Researcher: The target is a bacterial cyclase/dehydrase, with this sequence: MHELYREIELDAPCEAIWDFIATPRNLNALTPPELQFRIITDLPDTMHNGLTILYHIQVPIFGSHRWLTEIKHIREGISFVDEQRQGPYRFWYHYHEIQRLGPRRCRMVDRVTYALPLGPLGTFVHRLIVRNMLGTIFDYRHQKLLELYPPTDESAPEQPPVIAAARDG

The starting minibinder is: MSEEERYLAMKKRMVKRMKKGFEKYLKMMKKIIKRLAELDSPKSKREAERRMKSLEELKKEFEELMKEEEKEIEELEEEIKQ

Modeller: Every structure and binding outcome here comes from prediction, and none from measurement.

Researcher: What does D to K at position 40 of the binder do?

Modeller: The mutant ranks higher and becomes the parent sequence. In this loop, both residues rest against the target's E147 and hydrogen-bond to it through their backbone. Lysine plausibly suits that acidic neighbour better than aspartate does, though no salt bridge appears. Farther away, the binder's L65 gains contact with the target's V125.

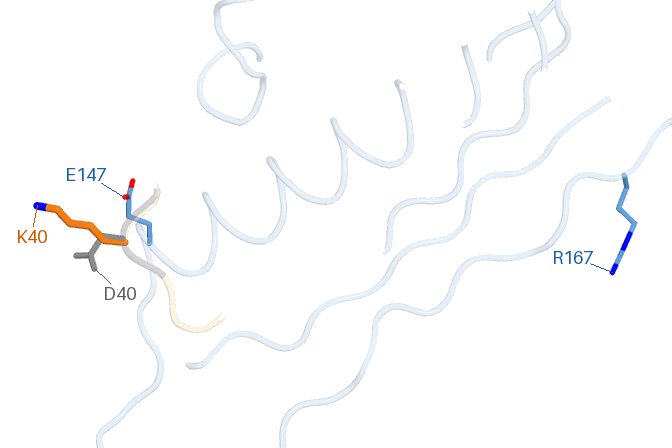
D to K at position 40, with the old side chain in gray, the new one in orange, and target residues E147 and R167 in blue. These views use one predicted model apiece and draw its polar contacts as dashes; a bond that most other predictions lack is treated as absent in the text.

Researcher: And G to I at position 21?

Modeller: That is expected to reduce affinity, so glycine stays. In the first helix, G21 grazes the target's P60 and I61, while isoleucine grazes only P60. The binder's K24 loses P60, and its M28 and I32 lose the target's L35, suggesting that the added bulk shifts the helix.

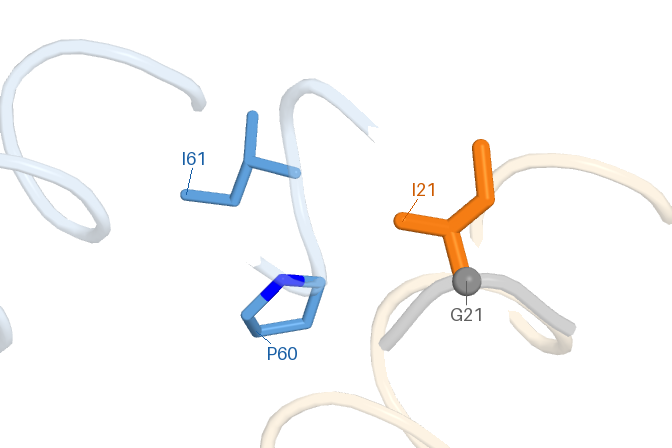
G to I at position 21, with target residues P60 and I61.

Researcher: How does L to I at position 36 fare?

Modeller: It is superior by the score and joins K40 in the parent sequence. Leucine in this first-helix position touches the target's D139, Y140 and Q143, whereas isoleucine keeps only Y140, and some binder methionines lose contacts too. However, the binder's R50 gains a salt bridge to D139, and its R51 gains hydrogen bonds to the target's T136 and N132 backbone. The different branching may let the second helix settle more favorably.

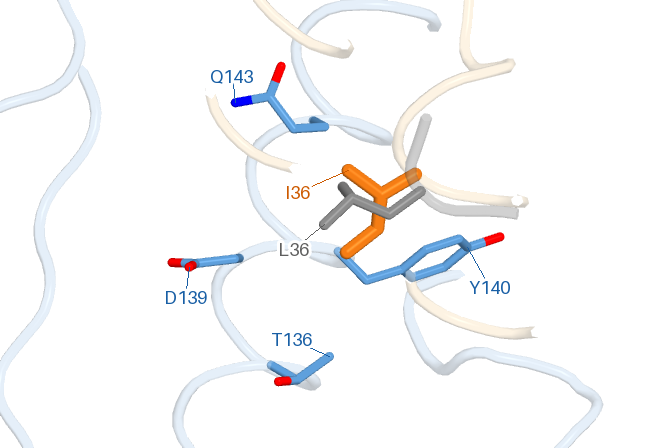
L to I at position 36, with target residues T136, D139, Y140 and Q143.

Researcher: What about R to Q at position 51?

Modeller: It ranks about level, and the parent sequence keeps arginine. On the target, R51 forms a salt bridge with D139 and hydrogen bonds with T136 and the N132 backbone, but also sits near the positive R6. Glutamine hydrogen-bonds to T136 and D139, so a neutral polar group seems to serve equally well.

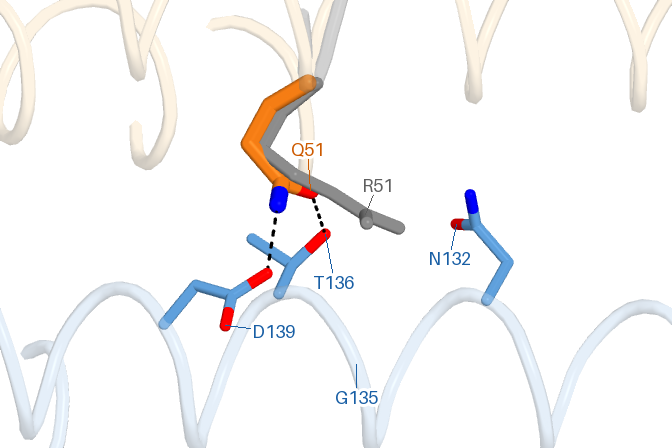
R to Q at position 51, with target residues N132, G135, T136 and D139.

Researcher: What happens with I to V at position 32?

Modeller: Predicted affinity is essentially unchanged, and isoleucine stays. From the first helix, both side chains nestle against the target's P32, E34 and L35. Valine is one carbon smaller but similarly branched and nonpolar, which appears sufficient for this patch.

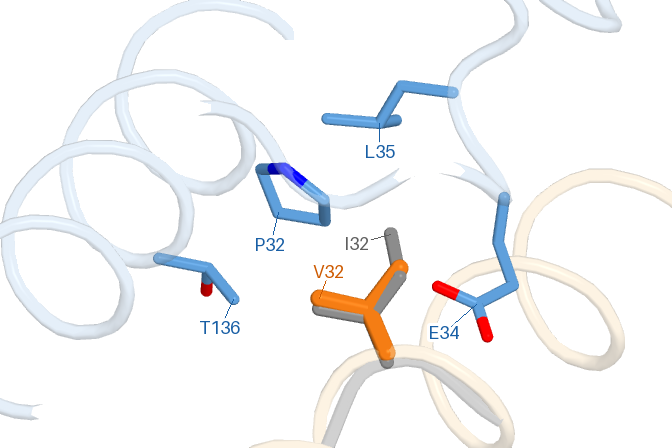
I to V at position 32, with target residues P32, E34, L35 and T136.

Researcher: And R to K at position 51?

Modeller: The mutant is comparable by the score and is not carried forward. Lysine retains the salt bridge to the target's D139, the contact with T136 and the proximity to R6. It lacks arginine's hydrogen bonds to N132 and T136, which suggests that those add little on balance.

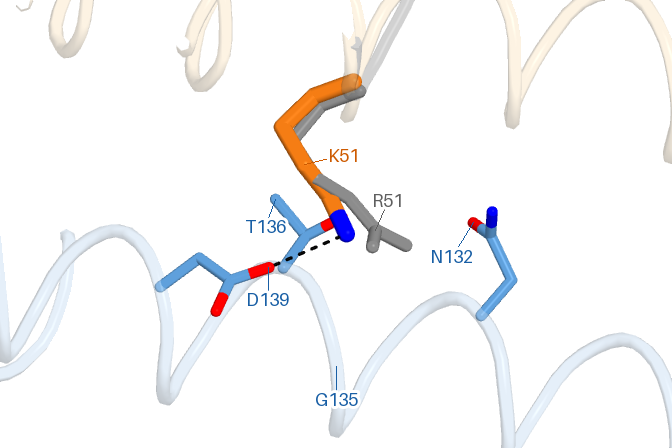
R to K at position 51, with target residues N132, G135, T136 and D139.

Researcher: What comes of F to N at position 22?

Modeller: It ranks far lower, so phenylalanine stays. F22, in the first helix, lies against the target's I129. The asparagine mutant cannot be placed reliably on the target, leaving its contacts unknown. A small polar amide is probably a poor substitute for an aromatic ring on that hydrophobic surface.

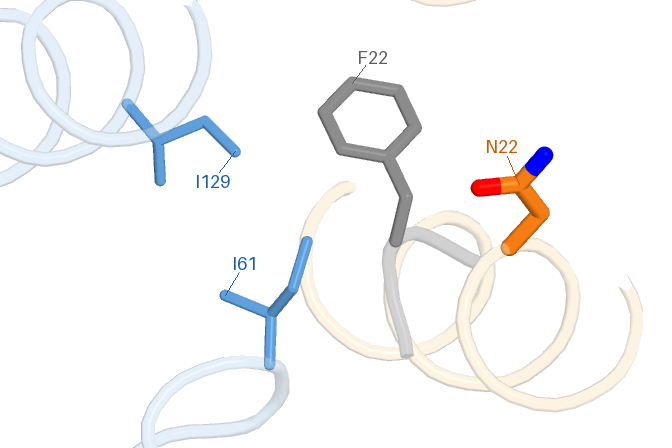
F to N at position 22, with the mutant laid onto the parent sequence's pose beside target residues I61 and I129.

Researcher: How about K to R at position 24?

Modeller: The ranking hardly moves, and lysine is retained. Either residue leans from the first helix onto the target's P60. Both offer a long aliphatic stretch ending in a positive charge, so the proline presumably meets a similar surface.

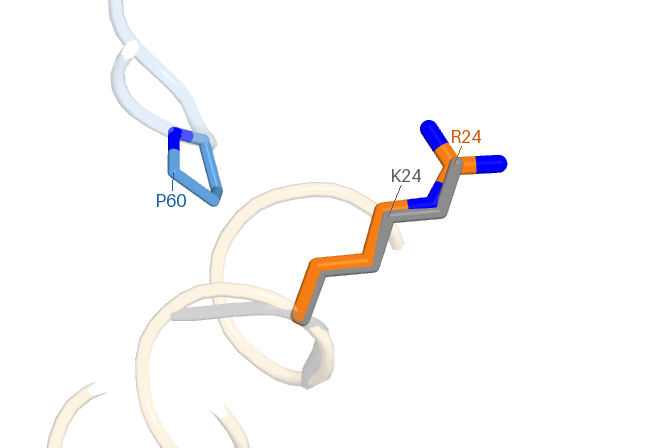
K to R at position 24, with target residue P60.

Researcher: What does L to Q at position 58 do?

Modeller: This mutant is inferior by the score and is set aside. From the second helix, leucine covers the target's L128, I129 and N132. Glutamine adds hydrogen bonds to N132 and the L128 backbone but gives up I129. Among other shifts, the binder's Y25 loses its hydrogen bond to the backbone of the target's M133. The new polar bonds apparently fail to make up for leucine's nonpolar fit.

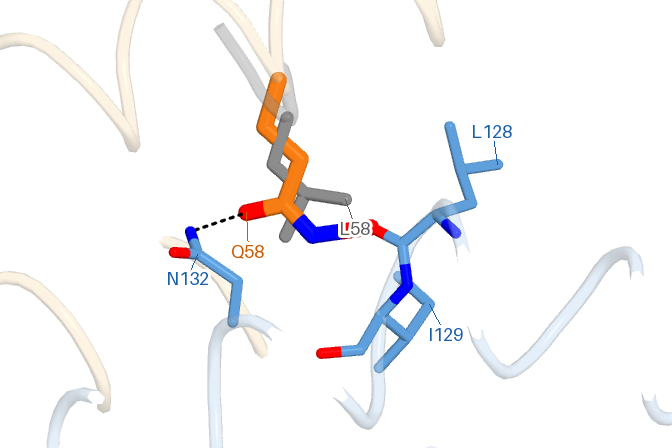
L to Q at position 58, with target residues L128, I129 and N132.

Researcher: And R to E at position 51?

Modeller: No real change in affinity is expected, and arginine remains. Glutamate still hydrogen-bonds to the target's T136, but the salt bridge to D139 gives way to two neighbouring negative charges. Relief of the repulsion with the target's R6 may compensate, as may a regained contact between binder M29 and target M133. Charge seems to matter little at this position.

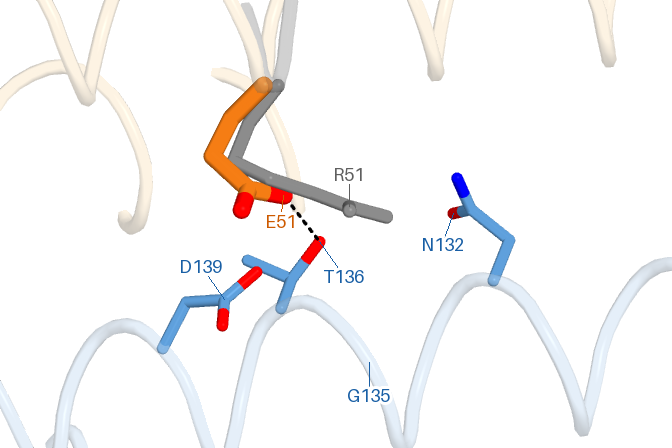
R to E at position 51, with target residues N132, G135, T136 and D139.

Researcher: Where does K to R at position 43 land?

Modeller: It ranks alongside the parent sequence, which stays as it is. Both versions of this loop residue only brush the target's Q143, so exchanging one positive side chain for another probably alters little at the interface.

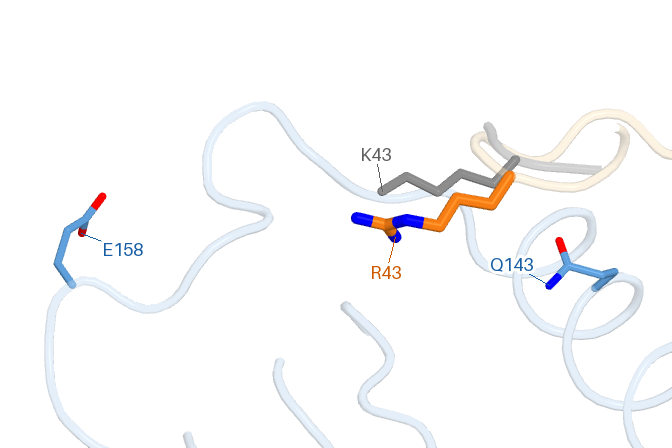
K to R at position 43, with target residues Q143 and E158.

Researcher: What about E to N at position 61?

Modeller: By the score the two are about equal, and glutamate is kept. E61, in the second helix, rests on the target's L128, which the shorter asparagine scarcely reaches. Neither that contact nor the negative charge appears to contribute much.

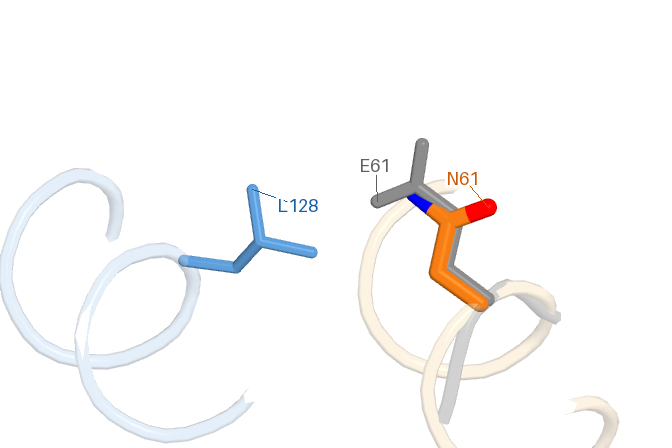
E to N at position 61, with target residue L128.

Researcher: How does I to G at position 32 fare?

Modeller: It is expected to reduce affinity sharply, so the edit is dropped. Isoleucine sits against the target's P32, E34 and L35, whereas the glycine mutant has no dependable predicted binding arrangement. Glycine removes the side chain and can destabilize a helix. Either effect could explain why it falls short where valine is tolerated.

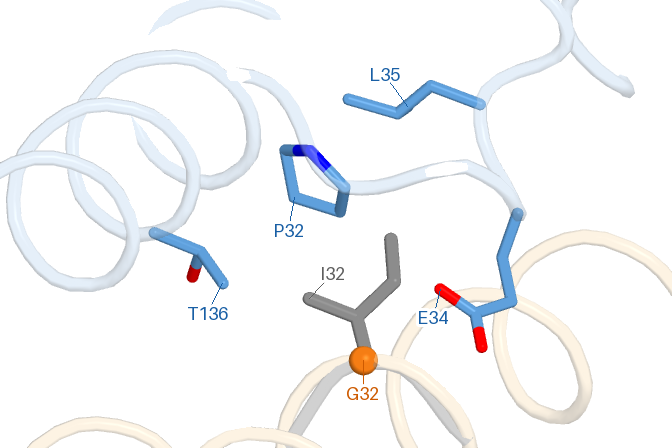
I to G at position 32, with the mutant laid onto the parent sequence's pose beside target residues P32, E34, L35 and T136.

Researcher: And L to A at position 58?

Modeller: The mutant ranks lower, and leucine stays. Alanine loses the target's I129 and only skims L128 and N132. The binder's Y25 also loses hydrogen bonds to the target's N132 and M133 backbone. Gains elsewhere, including a salt bridge from binder E61 to target R127, seem insufficient. Together with the glutamine result, this suggests that the position needs both size and hydrophobicity.

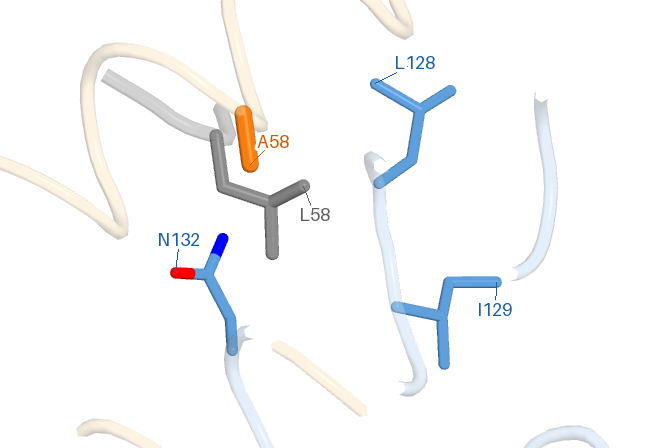
L to A at position 58, with target residues L128, I129 and N132.

Researcher: What happens with S to L at position 41?

Modeller: It is inferior by the score, so serine is retained. This loop serine hydrogen-bonds to the target's Q143 and touches L146. Leucine contacts both, plus E147, but its side chain cannot form that bond. Nearby, the binder's R35 and L39 lose packing against the target's E34 and Y140, respectively. A small polar residue may help seat the loop.

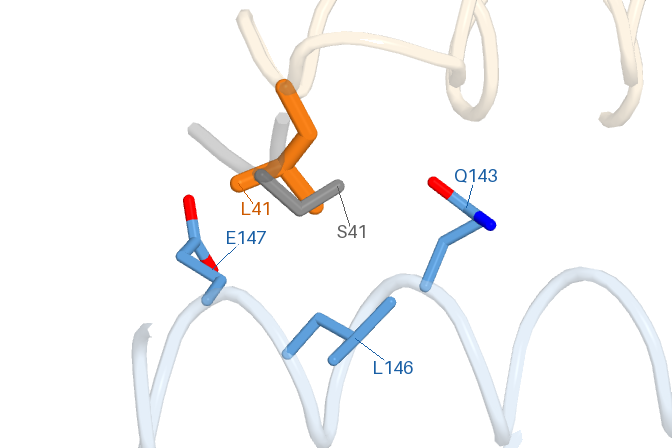
S to L at position 41, with target residues Q143, L146 and E147.

Researcher: Which design is best overall?

Modeller: The one combining D to K at position 40 with L to I at position 36. It ranks far higher than the starting design, and its interface is confidently predicted. Its sequence is: MSEEERYLAMKKRMVKRMKKGFEKYLKMMKKIIKRIAELKSPKSKREAERRMKSLEELKKEFEELMKEEEKEIEELEEEIKQ

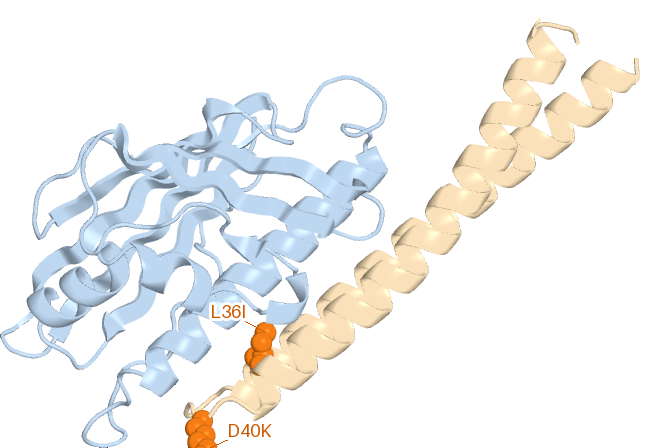
The whole final complex, with the target in pale blue, the binder in pale orange, and the changed side chains K40 and I36 as orange spheres.

Researcher: What does this target want from a binder?

Modeller: The predictions favor substantial nonpolar side chains on two patches. The binder's F22 and L58 meet the surface around the target's I129, and isoleucine or valine at binder position 32 meets the target's P32, E34 and L35. The binder's Y25 and R35 also make hydrogen bonds and a salt bridge, respectively, though no edit tests them directly.

Toward the binder's loop, the predictions prefer isoleucine to leucine at 36, beside the target's Y140, and lysine to aspartate at 40, beside its E147. They also favor a small hydrogen-bonding residue at 41, facing its Q143. Binder positions 24, 43 and 61 tolerate the replacements tried, and 51 accepts positive, neutral or negative polar side chains.

The predictions weigh most heavily against asparagine at 22 and glycine at 32. They also disfavor a small or polar side chain at 58, and bulky hydrophobic ones at 21 and 41.